Scientist: The target is sortase from Amedibacillus dolichus: MNVILHWKKGDLFYIHVLDEIYAYKVDQIDIILPDEISLYLQTEADKDWITLMTCMPYGVNTHRLLVRGERTL

The starting binder is a nanobody, numbered sequentially along its chain: QWQLVESGGGLVQAGGSLRLSCTASGRIDSIYSAGWYRQTAGNEREWVAYINSRGPTYYADSVKGRFTISRDNAKNTVYLQMNSLKPEDTAVYYCAAILLLGYQSILYFVRFSWGQGTPVTVSS

In silico complex, binder last:
Amino acid sequence: MNVILHWKKGDLFYIHVLDEIYAYKVDQIDIILPDEISLYLQTEADKDWITLMTCMPYGVNTHRLLVRGERTL
Amino acid sequence: QWQLVESGGGLVQAGGSLRLSCTASGRIDSIYSAGWYRQTAGNEREWVAYINSRGPTYYADSVKGRFTISRDNAKNTVYLQMNSLKPEDTAVYYCAAILLLGYQSILYFVRFSWGQGTPVTVSS
């Protein structure tokens, strides 16, 4: 699994849950090794965050791209 | 709405065993991965164990050979089996998980979440 993504802080993404749409604004972008993900468990706190996660680089899939957004609307 | 609830803590004598449970609720697809942490008064939370989405498990040196993390995907539940308990294992144990909310093609929508904690006391 591999994706070439061009995300930057301030970009928006939308999550549809039933009849509701939630907007998220990107505030953090990270590329990590799979075994580093426990560090992210330590940093998640009391905010309404959703993270977009995908494998990279394309065809090799050695890393995870994490695009975190905080609910804005 | 998305919640992790720990249970199974309590008082146990040194050398004893205890099994902690962590159940995810809310509209989720599954638990992608999960871990256990513990905290004593006045100290930072300490990582204990982690289970990867593909199955591999990892442990802190202080618990290797005594603790086992496992999961039951049908129940959205993660377990920590604690054997040969020592007074030094006394702590509040927290579950943390990456909750898979959904996916589209190669893009996973996840949320990192913590439970409220379950206290464990090991008496000598």

Colleague: All structures and binding changes here are computed predictions, not measurements.

Scientist: The binder's CDR3 residue Ile106 makes a backbone hydrogen bond to target Thr54. Tell me whether I106P leaves predicted binding better or worse than the start.

Colleague: Neither; it looks about equal. Proline keeps that bond and touches target Met1, so the loop seems to tolerate its rigid ring. The start remains the incumbent.

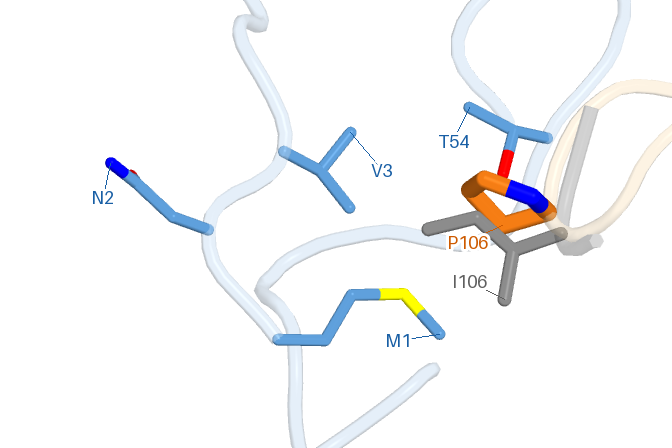
I106P is shown near target Met1, Val3 and Thr54, with the old side chain gray, the new one orange and target residues blue. These views use one predicted model apiece and draw its polar contacts as dashes; a bond that most other predictions lack is treated as absent in the text.

Scientist: Arg111 in CDR3 forms a salt bridge with target Asp48 and hydrogen-bonds to the backbone of target Trp49. Comment on whether R111L favours or disfavours binding.

Colleague: It disfavours predicted binding and is dropped. The variant has no reliable placement, but leucine can supply neither polar interaction, which probably explains the loss.

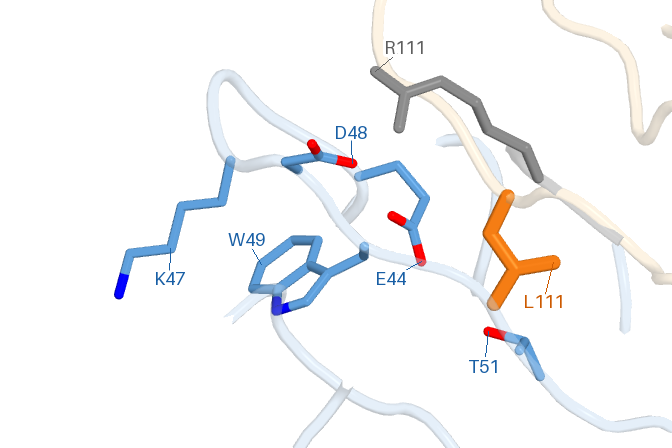
R111L is overlaid on the earlier design's pose, near target Asp48 and Trp49.

Scientist: Leu107 in CDR3 rests against target Leu52. Can you tell me whether L107Y improves or worsens binding?

Colleague: It improves predicted binding and gives a new incumbent. Tyrosine keeps the contact with target Leu52, adds Trp7 and Thr54, and hydrogen-bonds to Trp7. A broad ring with a polar tip seems to suit this patch.

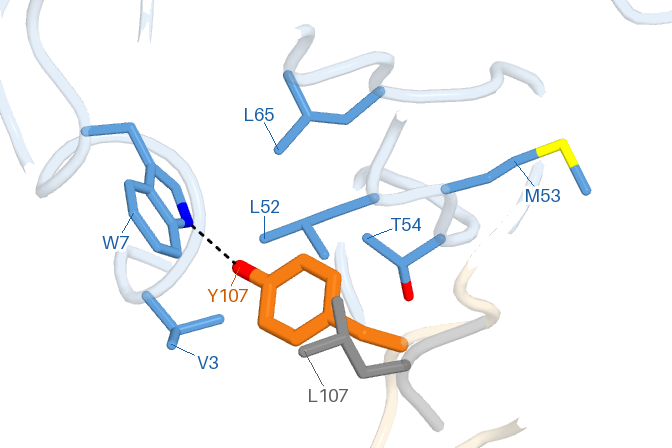
L107Y is shown with target Trp7, Leu52 and Thr54.

Scientist: Ala97 in CDR3 only grazes target Leu41. Is A97I better or worse than the incumbent?

Colleague: Far worse in the prediction, so alanine stays. No dependable complex emerges; perhaps a branched side chain crowds the base of the loop.

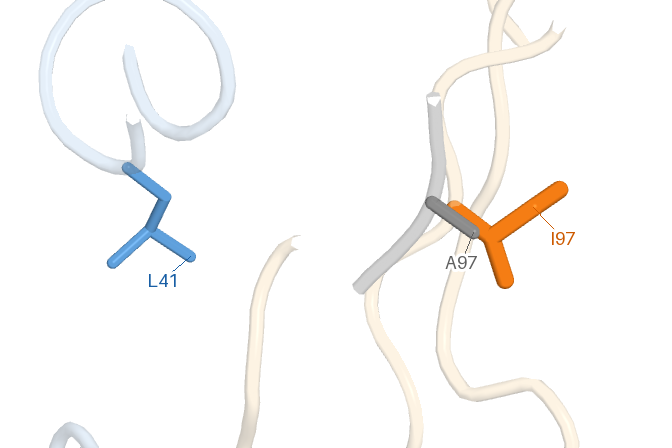
A97I is shown beside target Leu41.

Scientist: Pro56 in CDR2 has no consistent contact with the target. Does P56R favour or disfavour binding?

Colleague: It is predicted to do neither, and the incumbent stands. Arginine finds no lasting partner either, although some contacts shift elsewhere.

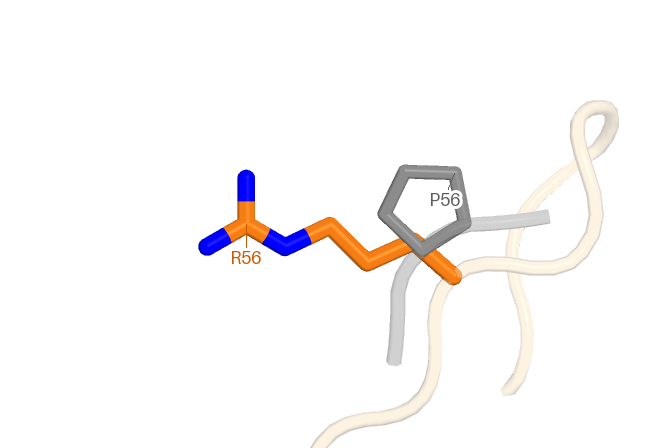
P56R is shown with no target residue close enough to draw.

Scientist: Val110 in CDR3 touches target Thr51 and pairs with it backbone to backbone. Does the combination P56R/V110L improve or worsen binding?

Colleague: It improves modelled binding, and both mutations carry forward. Binder Arg56 still has no steady partner, while Leu110 keeps the backbone bond and lies against target Leu41 and Met53. Since P56R alone is neutral, the gain probably comes from leucine's longer nonpolar reach.

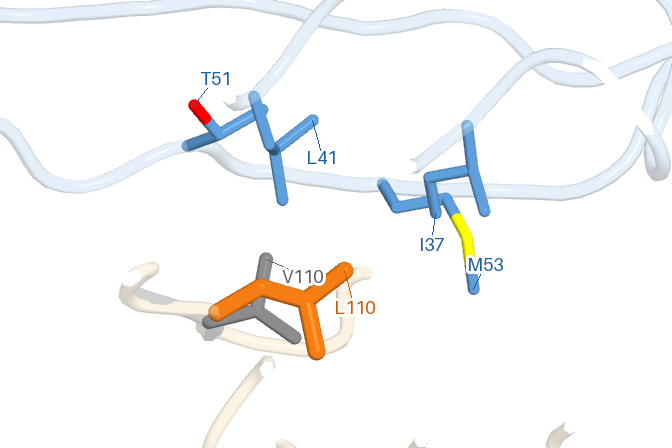
V110L is shown with target Leu41, Thr51 and Met53.

Scientist: Tyr32 in CDR1 touches target Ile37, and Leu101 in CDR3 touches target Ile15 and Ile50. Tell me whether Y32L/L101F leaves binding better or worse.

Colleague: Predicted binding is far worse, and neither is kept. Binder Leu32 still meets target Ile37, but binder Phe101 retains only target Ile50, which the binder's Trp2 no longer touches. The hydrophobic fit may be disturbed, though neither mutation can be blamed separately.

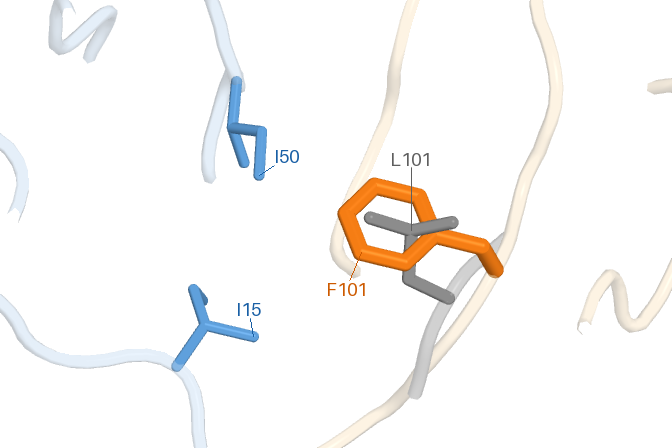
L101F is shown with target Ile15 and Ile50.

Scientist: Binder Tyr107 hydrogen-bonds to target Trp7 and nestles against it, Leu52, Met53 and Thr54. Comment on whether Y107E favours or disfavours binding.

Colleague: It strongly disfavours computed binding, so tyrosine stays. The binder's placement becomes uncertain. Glutamate removes the ring and puts a charge among largely nonpolar neighbours, which is probably costly.

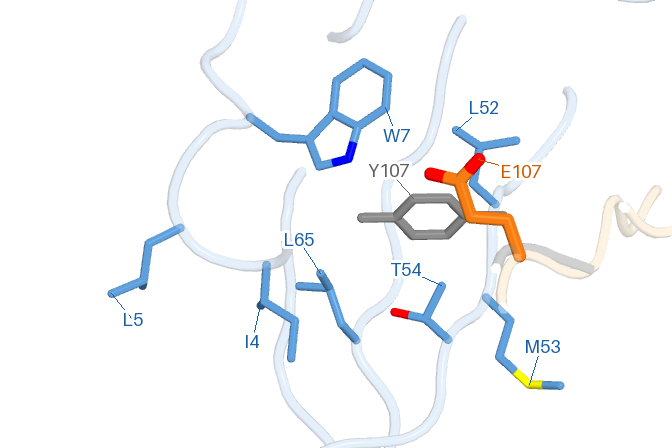
Y107E is shown with target Trp7, Leu52, Met53 and Thr54.

Scientist: Binder Leu110 contacts target Leu41 and Met53 and bonds to the backbone of Thr51. Can you tell me whether L110Y improves or worsens binding?

Colleague: Neither; the prediction looks neutral, and leucine stays. Tyrosine keeps those same contacts, suggesting there is room for a ring but no net reward for the extra bulk.

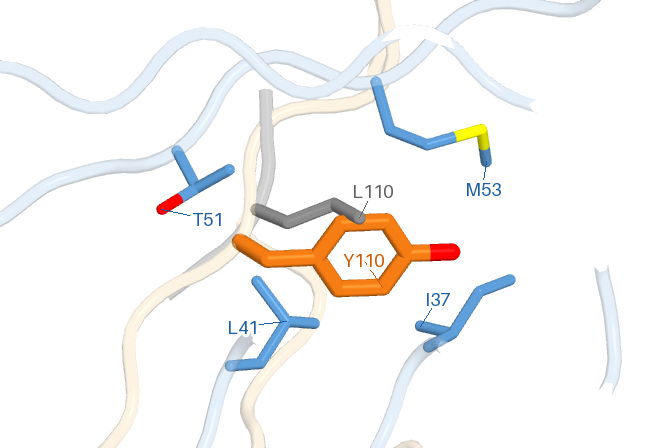
L110Y is shown with target Ile37, Leu41, Thr51 and Met53.

Scientist: Take that same leucine, against target Leu41 and Met53. Is L110N better or worse than the incumbent?

Colleague: Far worse, by prediction, and it is discarded. There is no trustworthy arrangement to inspect. Asparagine is close to leucine in size, so its polar amide is the likely mismatch with these greasy neighbours.

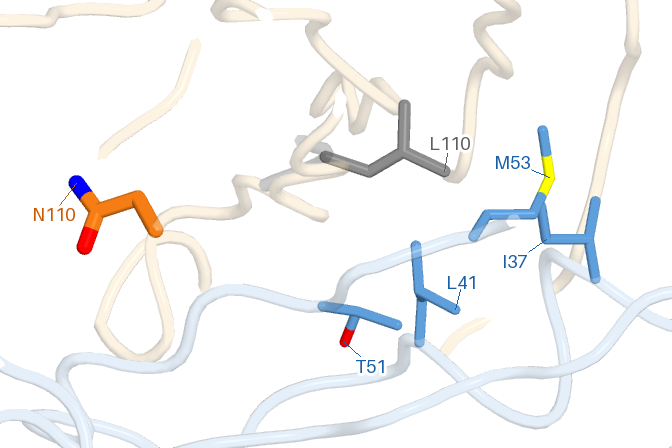
L110N is overlaid on the earlier design's pose, near target Leu41, Thr51 and Met53.

Scientist: Tyr58 in CDR2 makes no lasting target contact. Does Y58K favour or disfavour binding?

Colleague: It favours predicted binding and joins the incumbent. Lysine makes no lasting contact either. Elsewhere, binder Tyr37 gains packing with target Gln42, and binder Tyr50 with target Ser38 and Leu41, while other contacts disappear. These shifts do not clearly explain the gain.

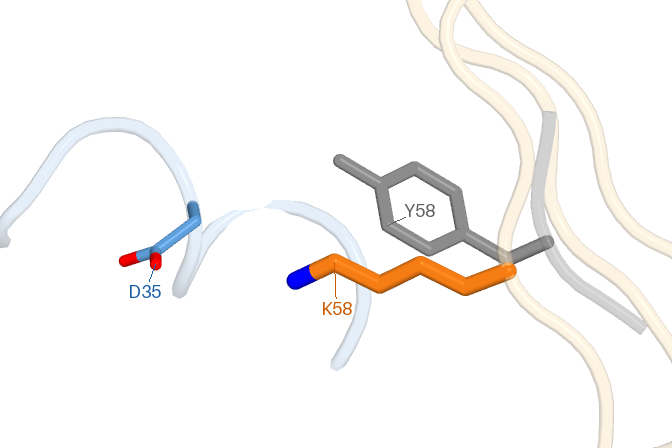
Y58K is shown with target Asp35.

Scientist: Arg27 in CDR1 leans on target Leu18. Does R27V improve or worsen binding?

Colleague: Neither; modelled binding is about the same, so arginine remains. Valine touches target Val17 as well as Leu18. The position seems to offer nonpolar contact that either side chain can make, with little need for charge.

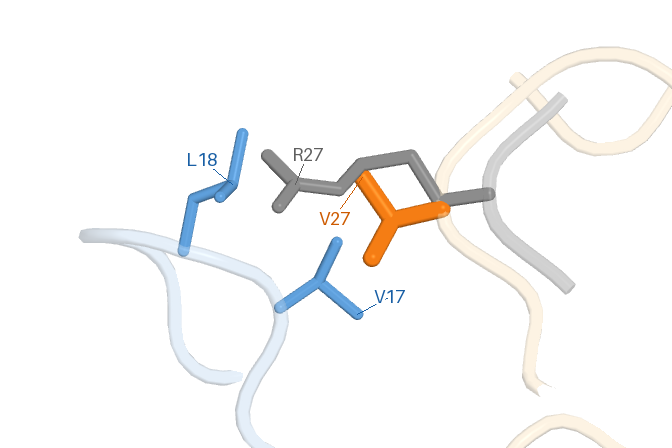
R27V is shown with target Val17 and Leu18.

Scientist: Binder Tyr107 contacts target Trp7, Leu52 and Thr54, while Phe112 in CDR3 contacts target Ile37, Tyr40, Leu41 and Thr51. Tell me whether Y107S/F112I leaves binding better or worse.

Colleague: It is predicted to be far worse, and the incumbent holds. Binder Ser107 hydrogen-bonds to target Thr54 but loses the packing and the bond to target Trp7. Binder Ile112 touches target Leu41 and Gln42. Removing both rings probably sacrifices much buried surface, but this round cannot apportion the loss.

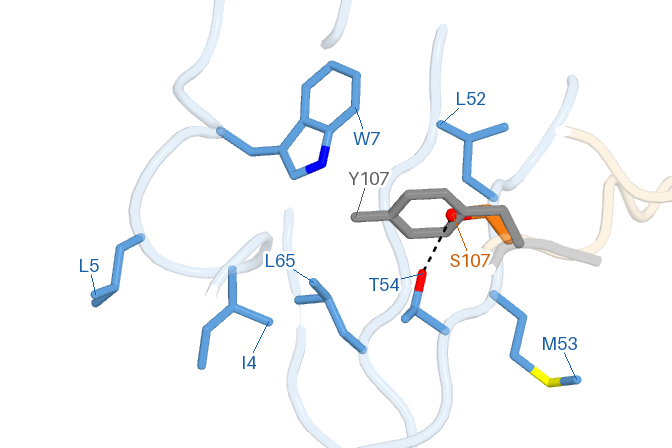
Y107S is shown with target Trp7, Leu52 and Thr54.

Scientist: Tyr50 in CDR2 sits against target Ser38 and Leu41. Comment on whether Y50S favours or disfavours binding.

Colleague: It favours computed binding and is carried forward. Serine has no stable target contact, but binder Ile98 now reaches target Ser38, binder Leu110 regains target Leu41, and binder Tyr37 hydrogen-bonds to target Gln42. Removing the ring may let CDR3 settle against the target's helix.

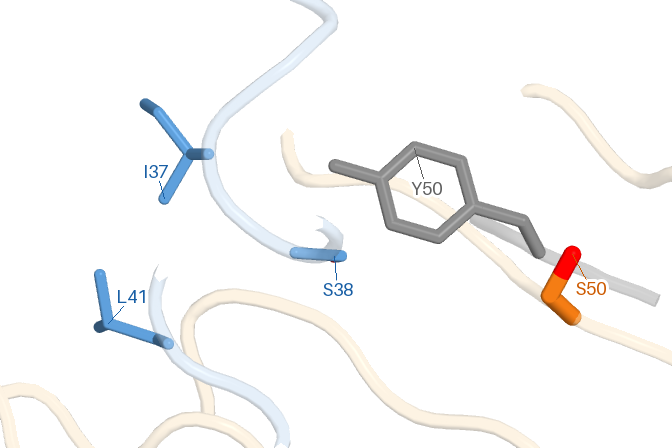
Y50S is shown with target Ile37, Ser38 and Leu41.

Scientist: In this incumbent, Leu110 touches target Leu41 and Met53 and pairs with Thr51. Can you tell me whether the reversal L110V improves or worsens binding?

Colleague: It greatly worsens predicted binding, so leucine stays. Valine keeps the backbone bond and touches target Thr51 and Met53, but falls short of Leu41. That supports crediting leucine for the earlier paired gain, probably through its reach.

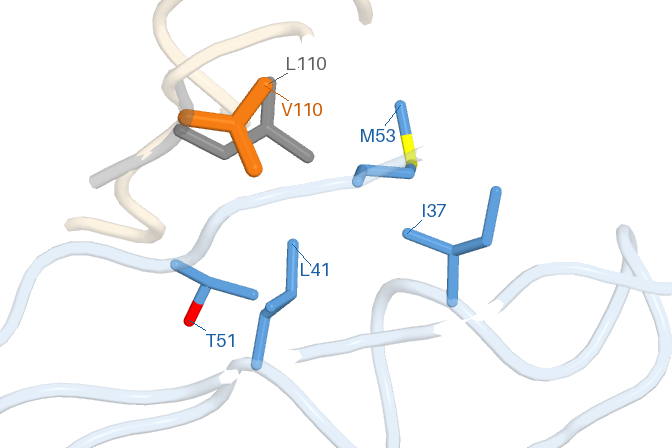
L110V is shown with target Leu41, Thr51 and Met53.

Scientist: Binder Phe112 now lies against target Leu41, Gln42 and Thr43. Is F112I alone better or worse than the incumbent?

Colleague: Worse in the prediction, and it is not kept. Isoleucine touches target Tyr40 instead, and binder Leu110 loses target Leu41. The flat ring may both cover this surface better and support neighbouring contacts.

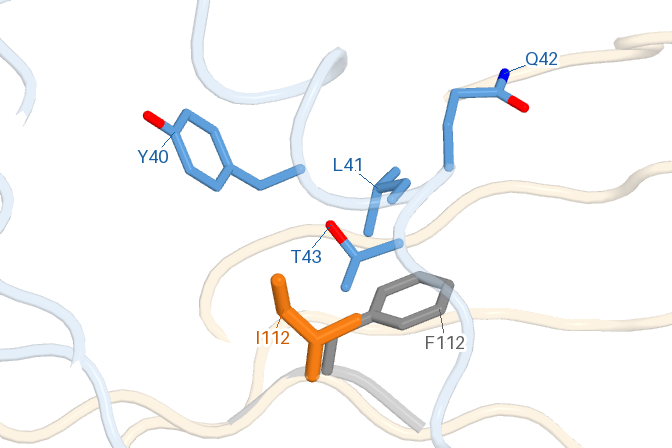
F112I is shown with target Tyr40, Leu41, Gln42 and Thr43.

Scientist: Return to binder Leu110, against target Leu41 and Met53. With Y50S and Y58K in place, does L110N favour or disfavour binding?

Colleague: It again strongly disfavours predicted binding and is rejected. No reliable complex appears, suggesting that gains elsewhere cannot compensate for a small polar side chain here.

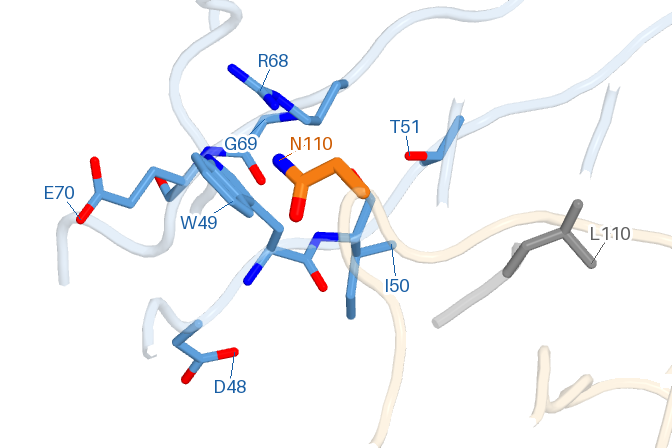
L110N is overlaid on the earlier design's pose, with target Asp48, Trp49, Ile50 and Thr51 among the residues drawn.

Scientist: Tyr108 in CDR3 rests on target Met53, and their backbones hydrogen-bond. Does Y108G improve or worsen binding?

Colleague: It worsens modelled binding greatly, so tyrosine stays. Glycine keeps the backbone bond but loses the packing, and may make the segment too flexible. New bonds from binder Gln104 to the backbones of target Tyr14 and His16 apparently do not make up for it.

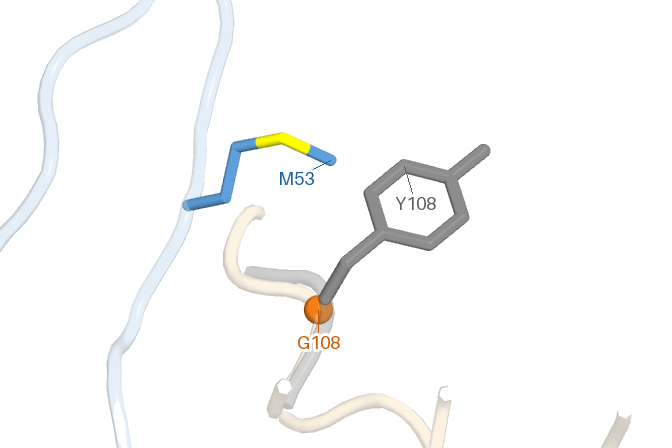
Y108G is shown with target Met53.

Scientist: Which design comes out best overall?

Colleague: The one carrying Y50S/P56R/Y58K/L107Y/V110L, which has a confidently modelled interface and is predicted to bind far better than the start: QWQLVESGGGLVQAGGSLRLSCTASGRIDSIYSAGWYRQTAGNEREWVASINSRGRTKYADSVKGRFTISRDNAKNTVYLQMNSLKPEDTAVYYCAAILLLGYQSIYYFLRFSWGQGTPVTVSS

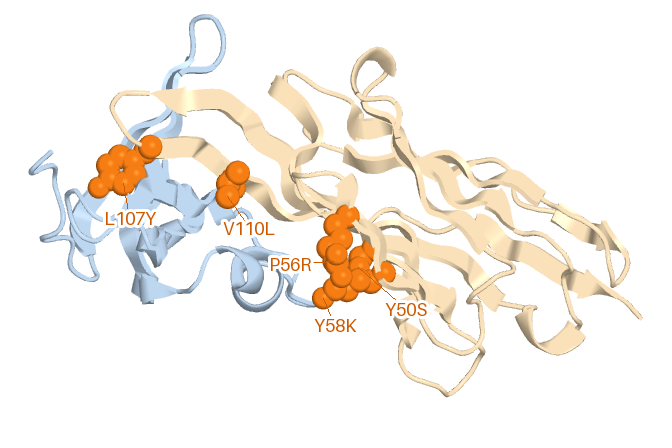
The whole final complex is shown with the target pale blue, the binder pale orange and side chains that differ from the start as orange spheres.

Scientist: What does this target want from a binder?

Colleague: The predictions favour a CDR3 that pairs with the target's strand, binder residues 108 and 110 bonding to the backbones of target Met53 and Thr51. Those bonds survive in some much poorer variants, so the side chains seem essential too. The preferred set is tyrosine at 107 against target Trp7, tyrosine at 108 on target Met53, and leucine or tyrosine at 110, with enough nonpolar reach for target Leu41. Arginine at 111 complements target Asp48, and phenylalanine at 112 covers the surface around target Leu41.

In CDR2, the predictions prefer serine at 50 and lysine at 58 to tyrosine, though neither holds a steady contact. Binder positions 27, 56 and 106 tolerate the mutations tried. The predictions argue against isoleucine's bulk at 97, an acid at 107, glycine at 108, valine or asparagine at 110, losing the arginine at 111 or the ring at 112, and the combination Y32L/L101F.